# Replacements in a minibinder against a PNPLA domain-containing protein

The starting design was a 64-residue helical minibinder, set against a largely hydrophobic patch of loops and helices on a PNPLA domain-containing protein from Actinomycetota. Every structure and binding outcome here was computed, and nothing was measured.

Target sequence: MNDAAVVDHSNSKKRAVVLGGGGPVGVAWELGLAAGLASGGIDLADADLIVGTSAGSIAGAMLAGGDDPAQLSSDIESIFQNSAGSSGATEVSQSGLAGFMEMIFDSGQLAADPVAAAAHLNKIGQYALDASTIAEEAFVNALASVFAGREWPEGFVCTAIDTANGEFQPWDSSSNVALERAIASSCSVPGVYPPITINGRRFMDGGARSGLNADLASGYDTVVVVSVTLLELPPGLEDERIGSYLAKERAVVEALNASGSKVELIVPDMEFLMISGMGLNLMDFTAIVASAEAGQKLGKAEAERIAAIW

Starting binder: EKDVTEEDIDKLDVPEGRKQFLKNLLDEVKELDPGLRELLKKLIRQIYFYFKNGLEKYLYQSFF

On the binder's second helix, Arg18 hydrogen bonded to the backbone of target Gly236 and Glu238 and lay against Leu237, while Phe21 rested on target Pro234, Leu237 and Met278. The binder's Leu32, in a loop, joined Leu36, Leu39, Leu40 and Leu43 of the third helix around target Met274. Further along, Gln46 and Tyr50 met target Leu280. The fourth helix reached target Ala98, Met101, Leu237, Ile242, Met278 and Leu280.

Each mutant was made from the working design, meaning the best so far, and compared with it. Replacements are always in the binder.

## Arginine 18 to leucine, isoleucine 47 to valine, phenylalanine 63 to isoleucine

Once these replacements were introduced, the predicted interaction weakened sharply, and the binder could not be placed reliably. Leucine cannot make the side-chain hydrogen bonds of Arg18. Ile47 had only grazed target Met278, while Phe63 had covered Leu237 and Met278. The loss could not be assigned to any one change, and the starting design stayed.

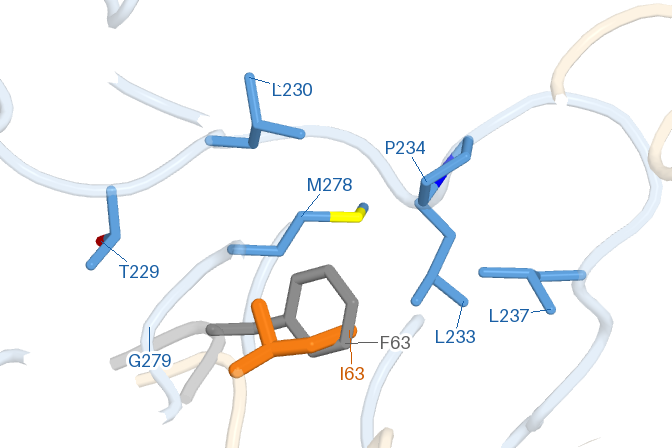
Phenylalanine 63 to isoleucine near target Leu237 and Met278, with the old side chain gray, the new one orange and target residues blue. The close-ups each come from a single predicted structure, whose polar contacts are dashed; the description keeps to bonds found in a majority of the models.

## Serine 62 to isoleucine

From what the model said, serine 62 to isoleucine likely had little effect on binding. The contact at this fourth-helix position moved from target Leu280 to Met278. Binder Tyr60 picked up target Phe105 and binder Phe64 picked up Leu97, but Gln46 lost Leu280. The gains and losses may have cancelled, and the mutant was not kept.

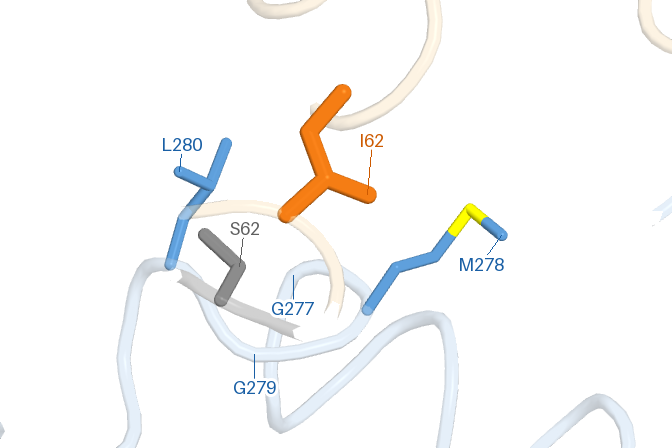
Serine 62 to isoleucine beside target Met278, Gly279 and Leu280.

## Arginine 18 to glutamate

The thing to know about arginine 18 to glutamate is that it greatly weakened the predicted interaction, leaving no trustworthy placement. Arginine can donate hydrogen bonds to backbone carbonyls, such as those of target Gly236 and Glu238. Glutamate cannot, and it probably also brought negative charge toward the target's acidic Glu238 and Asp239. It was discarded.

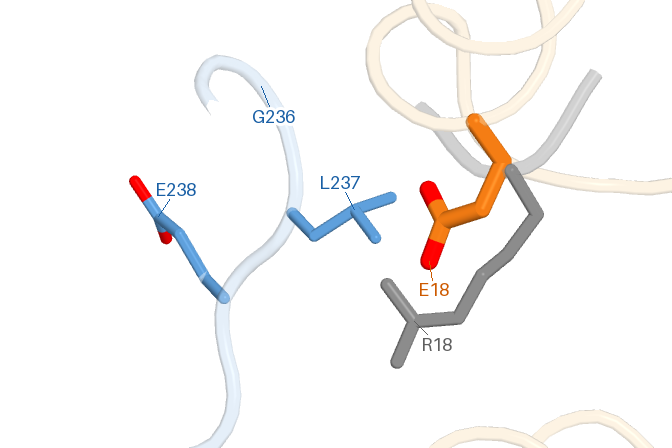
Arginine 18 to glutamate by target Gly236, Leu237 and Glu238.

## Phenylalanine 21 to leucine

The phenylalanine 21 to leucine mutant underperformed the working design in predicted binding, and its position on the target was uncertain. The ring had bridged Pro234 and Leu237 on one target loop and Met278 on another. Leucine is hydrophobic too, but may have been too small to span them. Phe21 stayed.

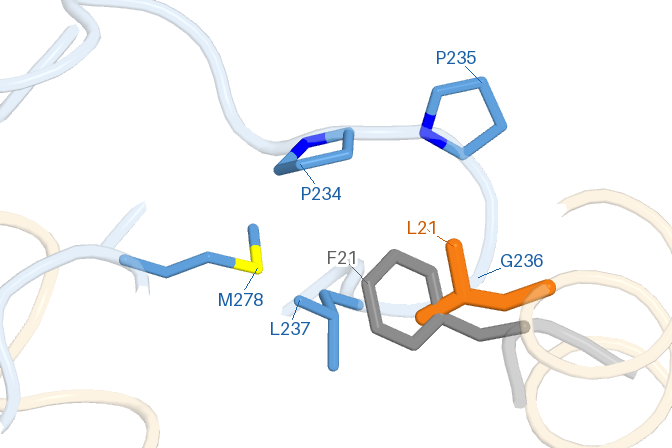
Phenylalanine 21 to leucine among target Pro234, Leu237 and Met278.

## Arginine 18 to asparagine, leucine 39 to threonine, glutamine 61 to leucine

Introducing this set lowered the expected affinity a great deal, and no dependable complex emerged. Asparagine has far less reach than arginine, threonine offers less nonpolar surface to target Met274, and Gln61 had rested on target Met101. Losing Arg18 was a plausible cause, though not an isolated one. None was kept.

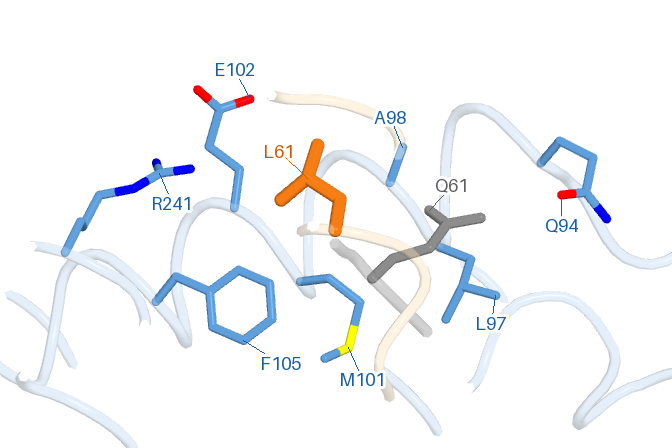
Glutamine 61 to leucine near target Ala98, Met101, Glu102 and Phe105.

## Phenylalanine 63 to valine

Next to the working design, the phenylalanine 63 to valine mutant was predicted to bind about equally well. Valine gave up target Leu237 and Met278 and met Phe105 instead. The ring therefore seemed dispensable in this background, perhaps because other hydrophobic surface lay within reach. The working design was unchanged.

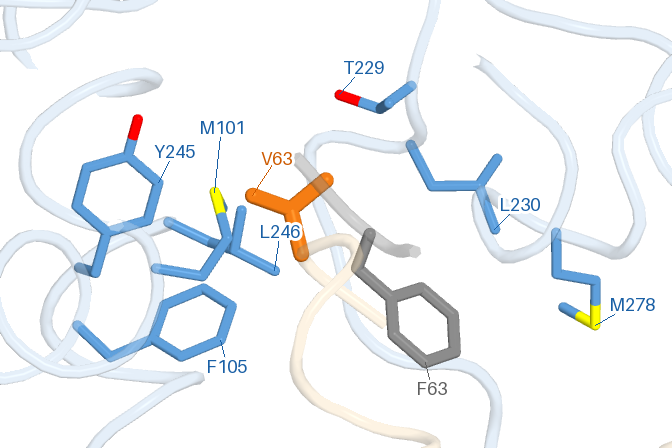
Phenylalanine 63 to valine with target Met101, Phe105 and Met278.

## Serine 62 to glycine

Once serine 62 became glycine, the modelled interaction strengthened. Serine had leaned on target Leu280, whereas glycine only brushed Thr229 and Gly279. Target Leu237 also exchanged binder Phe63 for Phe51. These contacts did not obviously explain the gain, though removing the side chain may have let the end of the helix settle differently. This mutant became the working design.

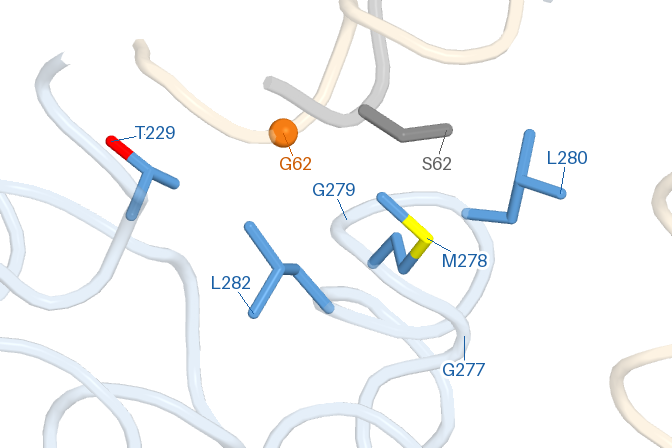
Serine 62 to glycine near target Thr229, Gly279 and Leu280.

## Phenylalanine 21 to isoleucine, glutamine 46 to serine

According to the model, this pair likely diminished binding severely, and the binder had no clear placement. Isoleucine removed the ring that bridged the target loops, and serine was probably too short to keep the hydrogen bond from Gln46 to target Asn281. Either could have mattered, and both were dropped.

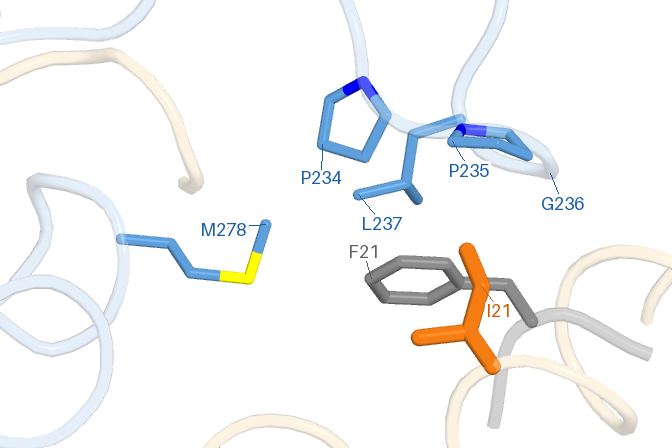
Phenylalanine 21 to isoleucine against target Pro234, Leu237 and Met278.

## Tyrosine 50 to isoleucine, phenylalanine 51 to tyrosine, phenylalanine 63 to arginine

Together these replacements greatly weakened the predicted interaction, with no reliable structure to inspect. Tyr50 had covered target Leu280, Phe51 had met Leu237, and Phe63 now only skimmed Thr229 and Tyr245. Putting a charge into largely nonpolar surroundings may have been costly, but the other changes could have contributed. The set was not kept.

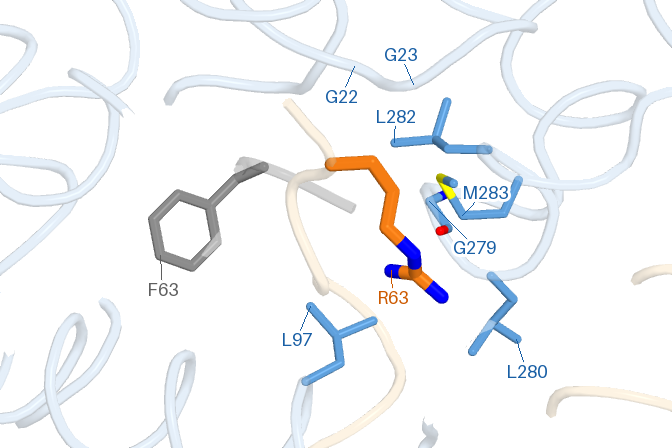
Phenylalanine 63 to arginine, laid onto the earlier design's pose, near target Leu97, Gly279, Leu280 and Met283.

## Phenylalanine 64 to histidine

The phenylalanine 64 to histidine mutant roughly matched the working design in predicted binding. This terminal residue kept target Met101, traded Phe100 for Ile104 and made a backbone hydrogen bond to Thr229. Binder Gln61 also gained target Ala98. A more polar ring seemed tolerated but brought no advantage, so Phe64 stayed.

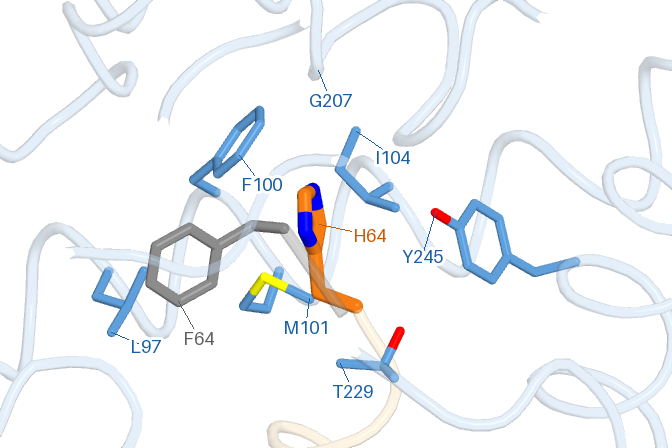
Phenylalanine 64 to histidine among target Phe100, Met101, Ile104 and Thr229.

## Leucine 36 to glutamate, tyrosine 60 to leucine

Introducing this pair raised the computed affinity. Glu36 still touched target Met274, but sat near the like charge of Glu271, which would normally be unfavorable. Tyr60 had contacted target Phe105, Leu233 and Ile242 and hydrogen bonded to the Leu237 backbone. The smaller leucine lay against Leu237 and Asp239.

Elsewhere, binder Lys57 formed a salt bridge with target Glu102, and Gln61 reached Glu102 and Phe105. Binder Leu43, Phe51 and Phe64 lost target Met274, Leu237 and Met101, respectively. A reseated fourth helix might explain the gain, but neither replacement was tested alone. Both were carried forward.

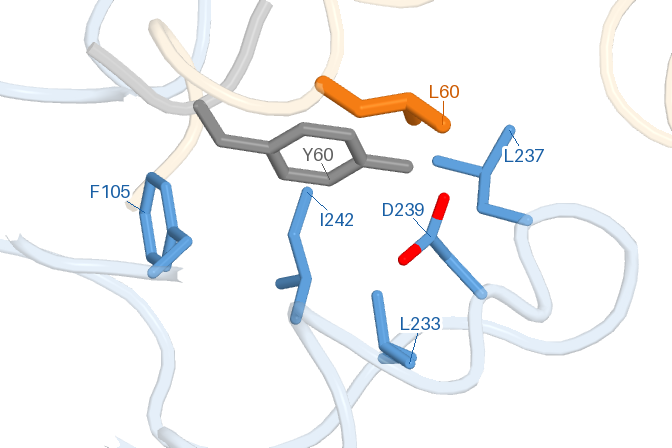
Tyrosine 60 to leucine with target Phe105, Leu233, Leu237, Asp239 and Ile242.

## Leucine 39 to isoleucine

Compared with the working design, the leucine 39 to isoleucine mutant was predicted to bind worse. Both side chains touched target Met274, so the contacts gave no explanation. Isoleucine branches closer to the backbone and may have fitted the third helix less comfortably. Leu39 stayed.

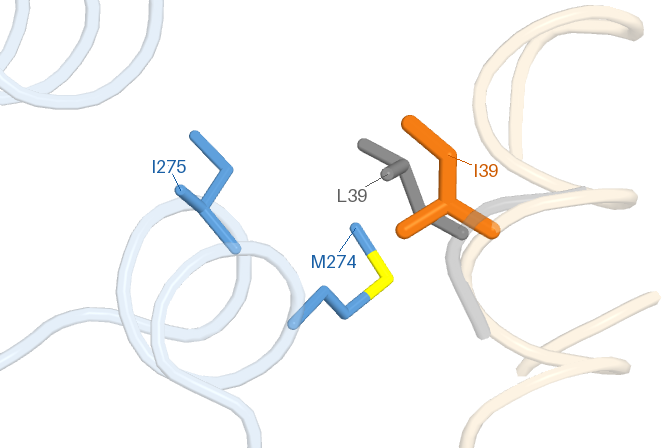
Leucine 39 to isoleucine beside target Met274 and Ile275.

## Arginine 18 to threonine

With arginine 18 changed to threonine, the modelled interaction weakened. Threonine kept the backbone-to-backbone hydrogen bond with target Gly236 and the contact with Leu237, but lost the side-chain bonds to Gly236 and Glu238. Binder Leu60 and Phe63 also left target Leu237, while Phe64 gained Glu232. This suggested that arginine's long, hydrogen-donating side chain helped hold the loop, and it was retained.

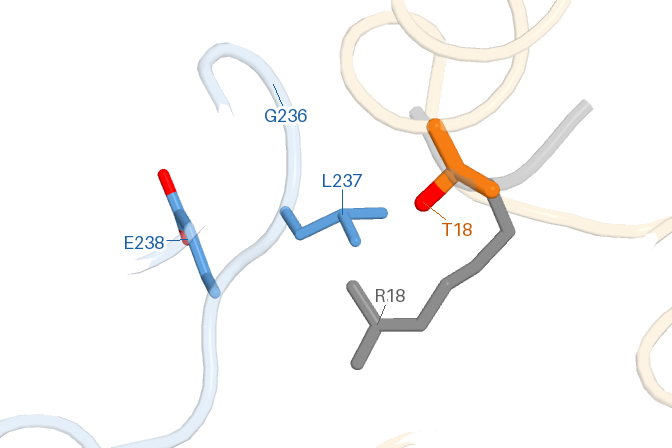
Arginine 18 to threonine at target Gly236, Leu237 and Glu238.

## Glutamate 36 to aspartate, leucine 40 to isoleucine, glutamine 46 to phenylalanine

From what the model said, these replacements likely cut binding drastically, and the binder's placement became unreliable. Glu36 and Leu40 had both touched target Met274, and Gln46 had rested on Leu280 while hydrogen bonding to Asn281. Phenylalanine cannot make that bond, and aspartate and isoleucine favor helices less than the residues they replaced. The causes could not be separated, and the set was dropped.

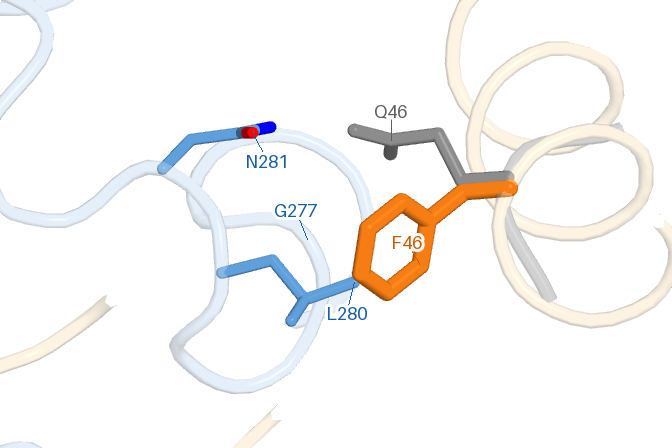
Glutamine 46 to phenylalanine, laid onto the earlier design's pose, near target Gly277, Leu280 and Asn281.

## Glutamate 36 to lysine, tyrosine 58 to glutamate, leucine 59 to phenylalanine

This combination left the predicted interaction about where it was. Lys36 turned the like-charge pairing with target Glu271 into a salt bridge but left Met274. Tyr58 had held no steady contact, and Glu58 only brushed target Leu280. Phe59 kept Leu280 and added Leu237. Binder Leu43 regained target Met274, and Phe63 traded Leu280 for Pro234. Attractive new contacts thus gave no net gain, and the mutant was not kept.

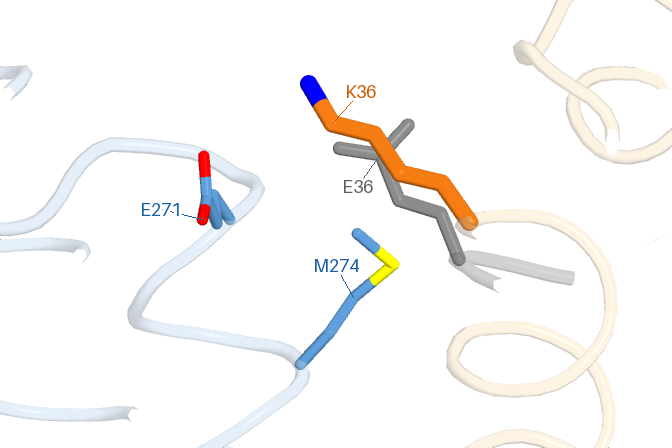
Glutamate 36 to lysine beside target Glu271 and Met274.

## Phenylalanine 21 to valine, leucine 59 to methionine, glutamine 61 to glutamate

This mutant fell far below the working design in predicted binding and could not be positioned with confidence. Valine removed the bridging ring at position 21, and methionine altered a contact with target Leu280. Gln61 had touched target Glu102 and Phe105 and hydrogen bonded to Arg241, so glutamate there might have been repelled by Glu102. The result fitted the earlier losses at position 21 without isolating that cause. None was kept.

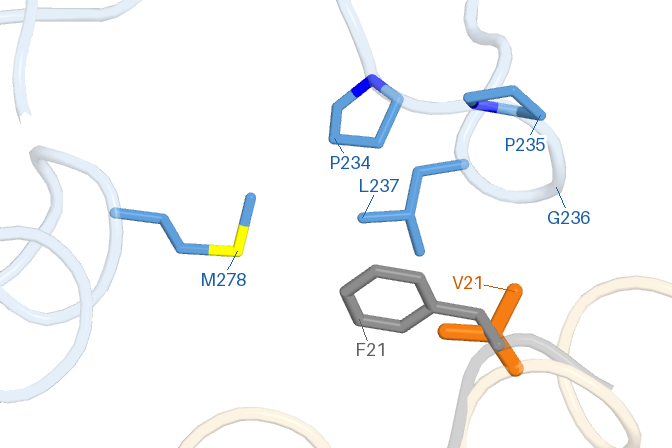
Phenylalanine 21 to valine near target Pro234, Leu237 and Met278.

## Leucine 32 to tyrosine, leucine 59 to phenylalanine, glutamine 61 to methionine

Introducing these replacements raised the predicted affinity. The contact at position 32 moved from target Met274 to Met270. Phe59 extended from target Leu280 to Leu237 and Met278. Met61 gave up the hydrogen bond to target Arg241 but lay along Met101, Glu102 and Phe105, a mostly nonpolar surface suited to its flexible side chain.

Binder Leu43 regained target Met274 as Glu36 left it, and Leu60 gained Ile242. Target Leu230 passed from binder Phe64 to Phe63, which lost Leu280. Broader hydrophobic coverage was a plausible reason for the gain, but no single replacement could be credited, and Phe59 had also appeared in a neutral mutant. All three were kept.

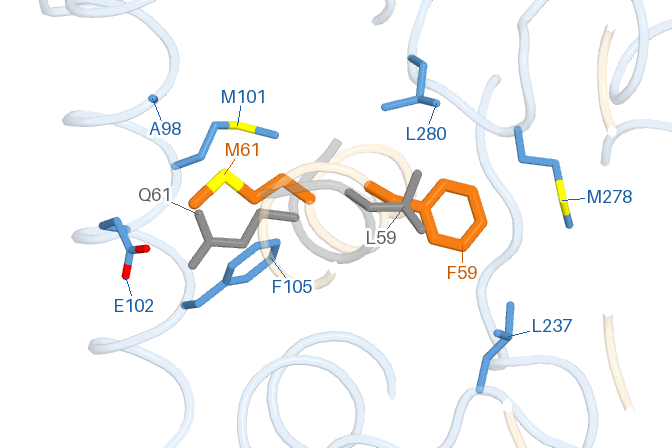
Glutamine 61 to methionine and leucine 59 to phenylalanine with target Met101, Glu102, Phe105, Leu237, Met278 and Leu280.

## The final design and what the target wants

That last mutant was the best overall, with a confidently modelled interface and far better predicted binding than the start. It carried Tyr32, Glu36, Phe59, Leu60, Met61 and Gly62.

Final binder: EKDVTEEDIDKLDVPEGRKQFLKNLLDEVKEYDPGERELLKKLIRQIYFYFKNGLEKYFLMGFF

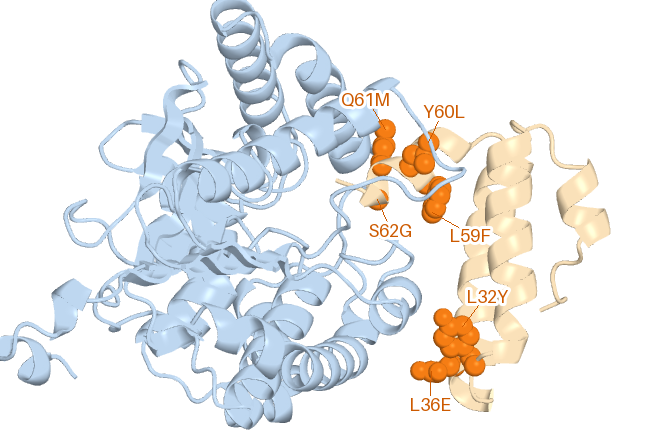
The whole final complex, with the target pale blue, the binder pale orange and the side chains that differ from the start as orange spheres.

The predictions favored arginine at binder position 18, hydrogen bonding to the backbone of target Gly236 and Glu238, and phenylalanine at 21, spanning Pro234, Leu237 and Met278. They favored keeping leucines at 39, 40 and 43 around target Met274 and glutamine at 46 for Asn281, although of these only Leu39 was tested alone.

At the binder's far end, they favored glycine at 62, the only gain traced to a single replacement. Around it, the best design used hydrophobic side chains at 59, 60, 61, 63 and 64 to cover the surface from target Met101 and Phe105 to Leu237, Ile242 and Leu280, with Lys57 pairing with target Glu102. Positions 63 and 64 tolerated valine and histidine, respectively, in earlier backgrounds.

The predictions argued against acidic or short side chains at 18, smaller aliphatic ones at 21 and isoleucine at 39, and less directly against arginine at 63. They gave no clear charge preference at 36, since the best design kept a glutamate beside target Glu271.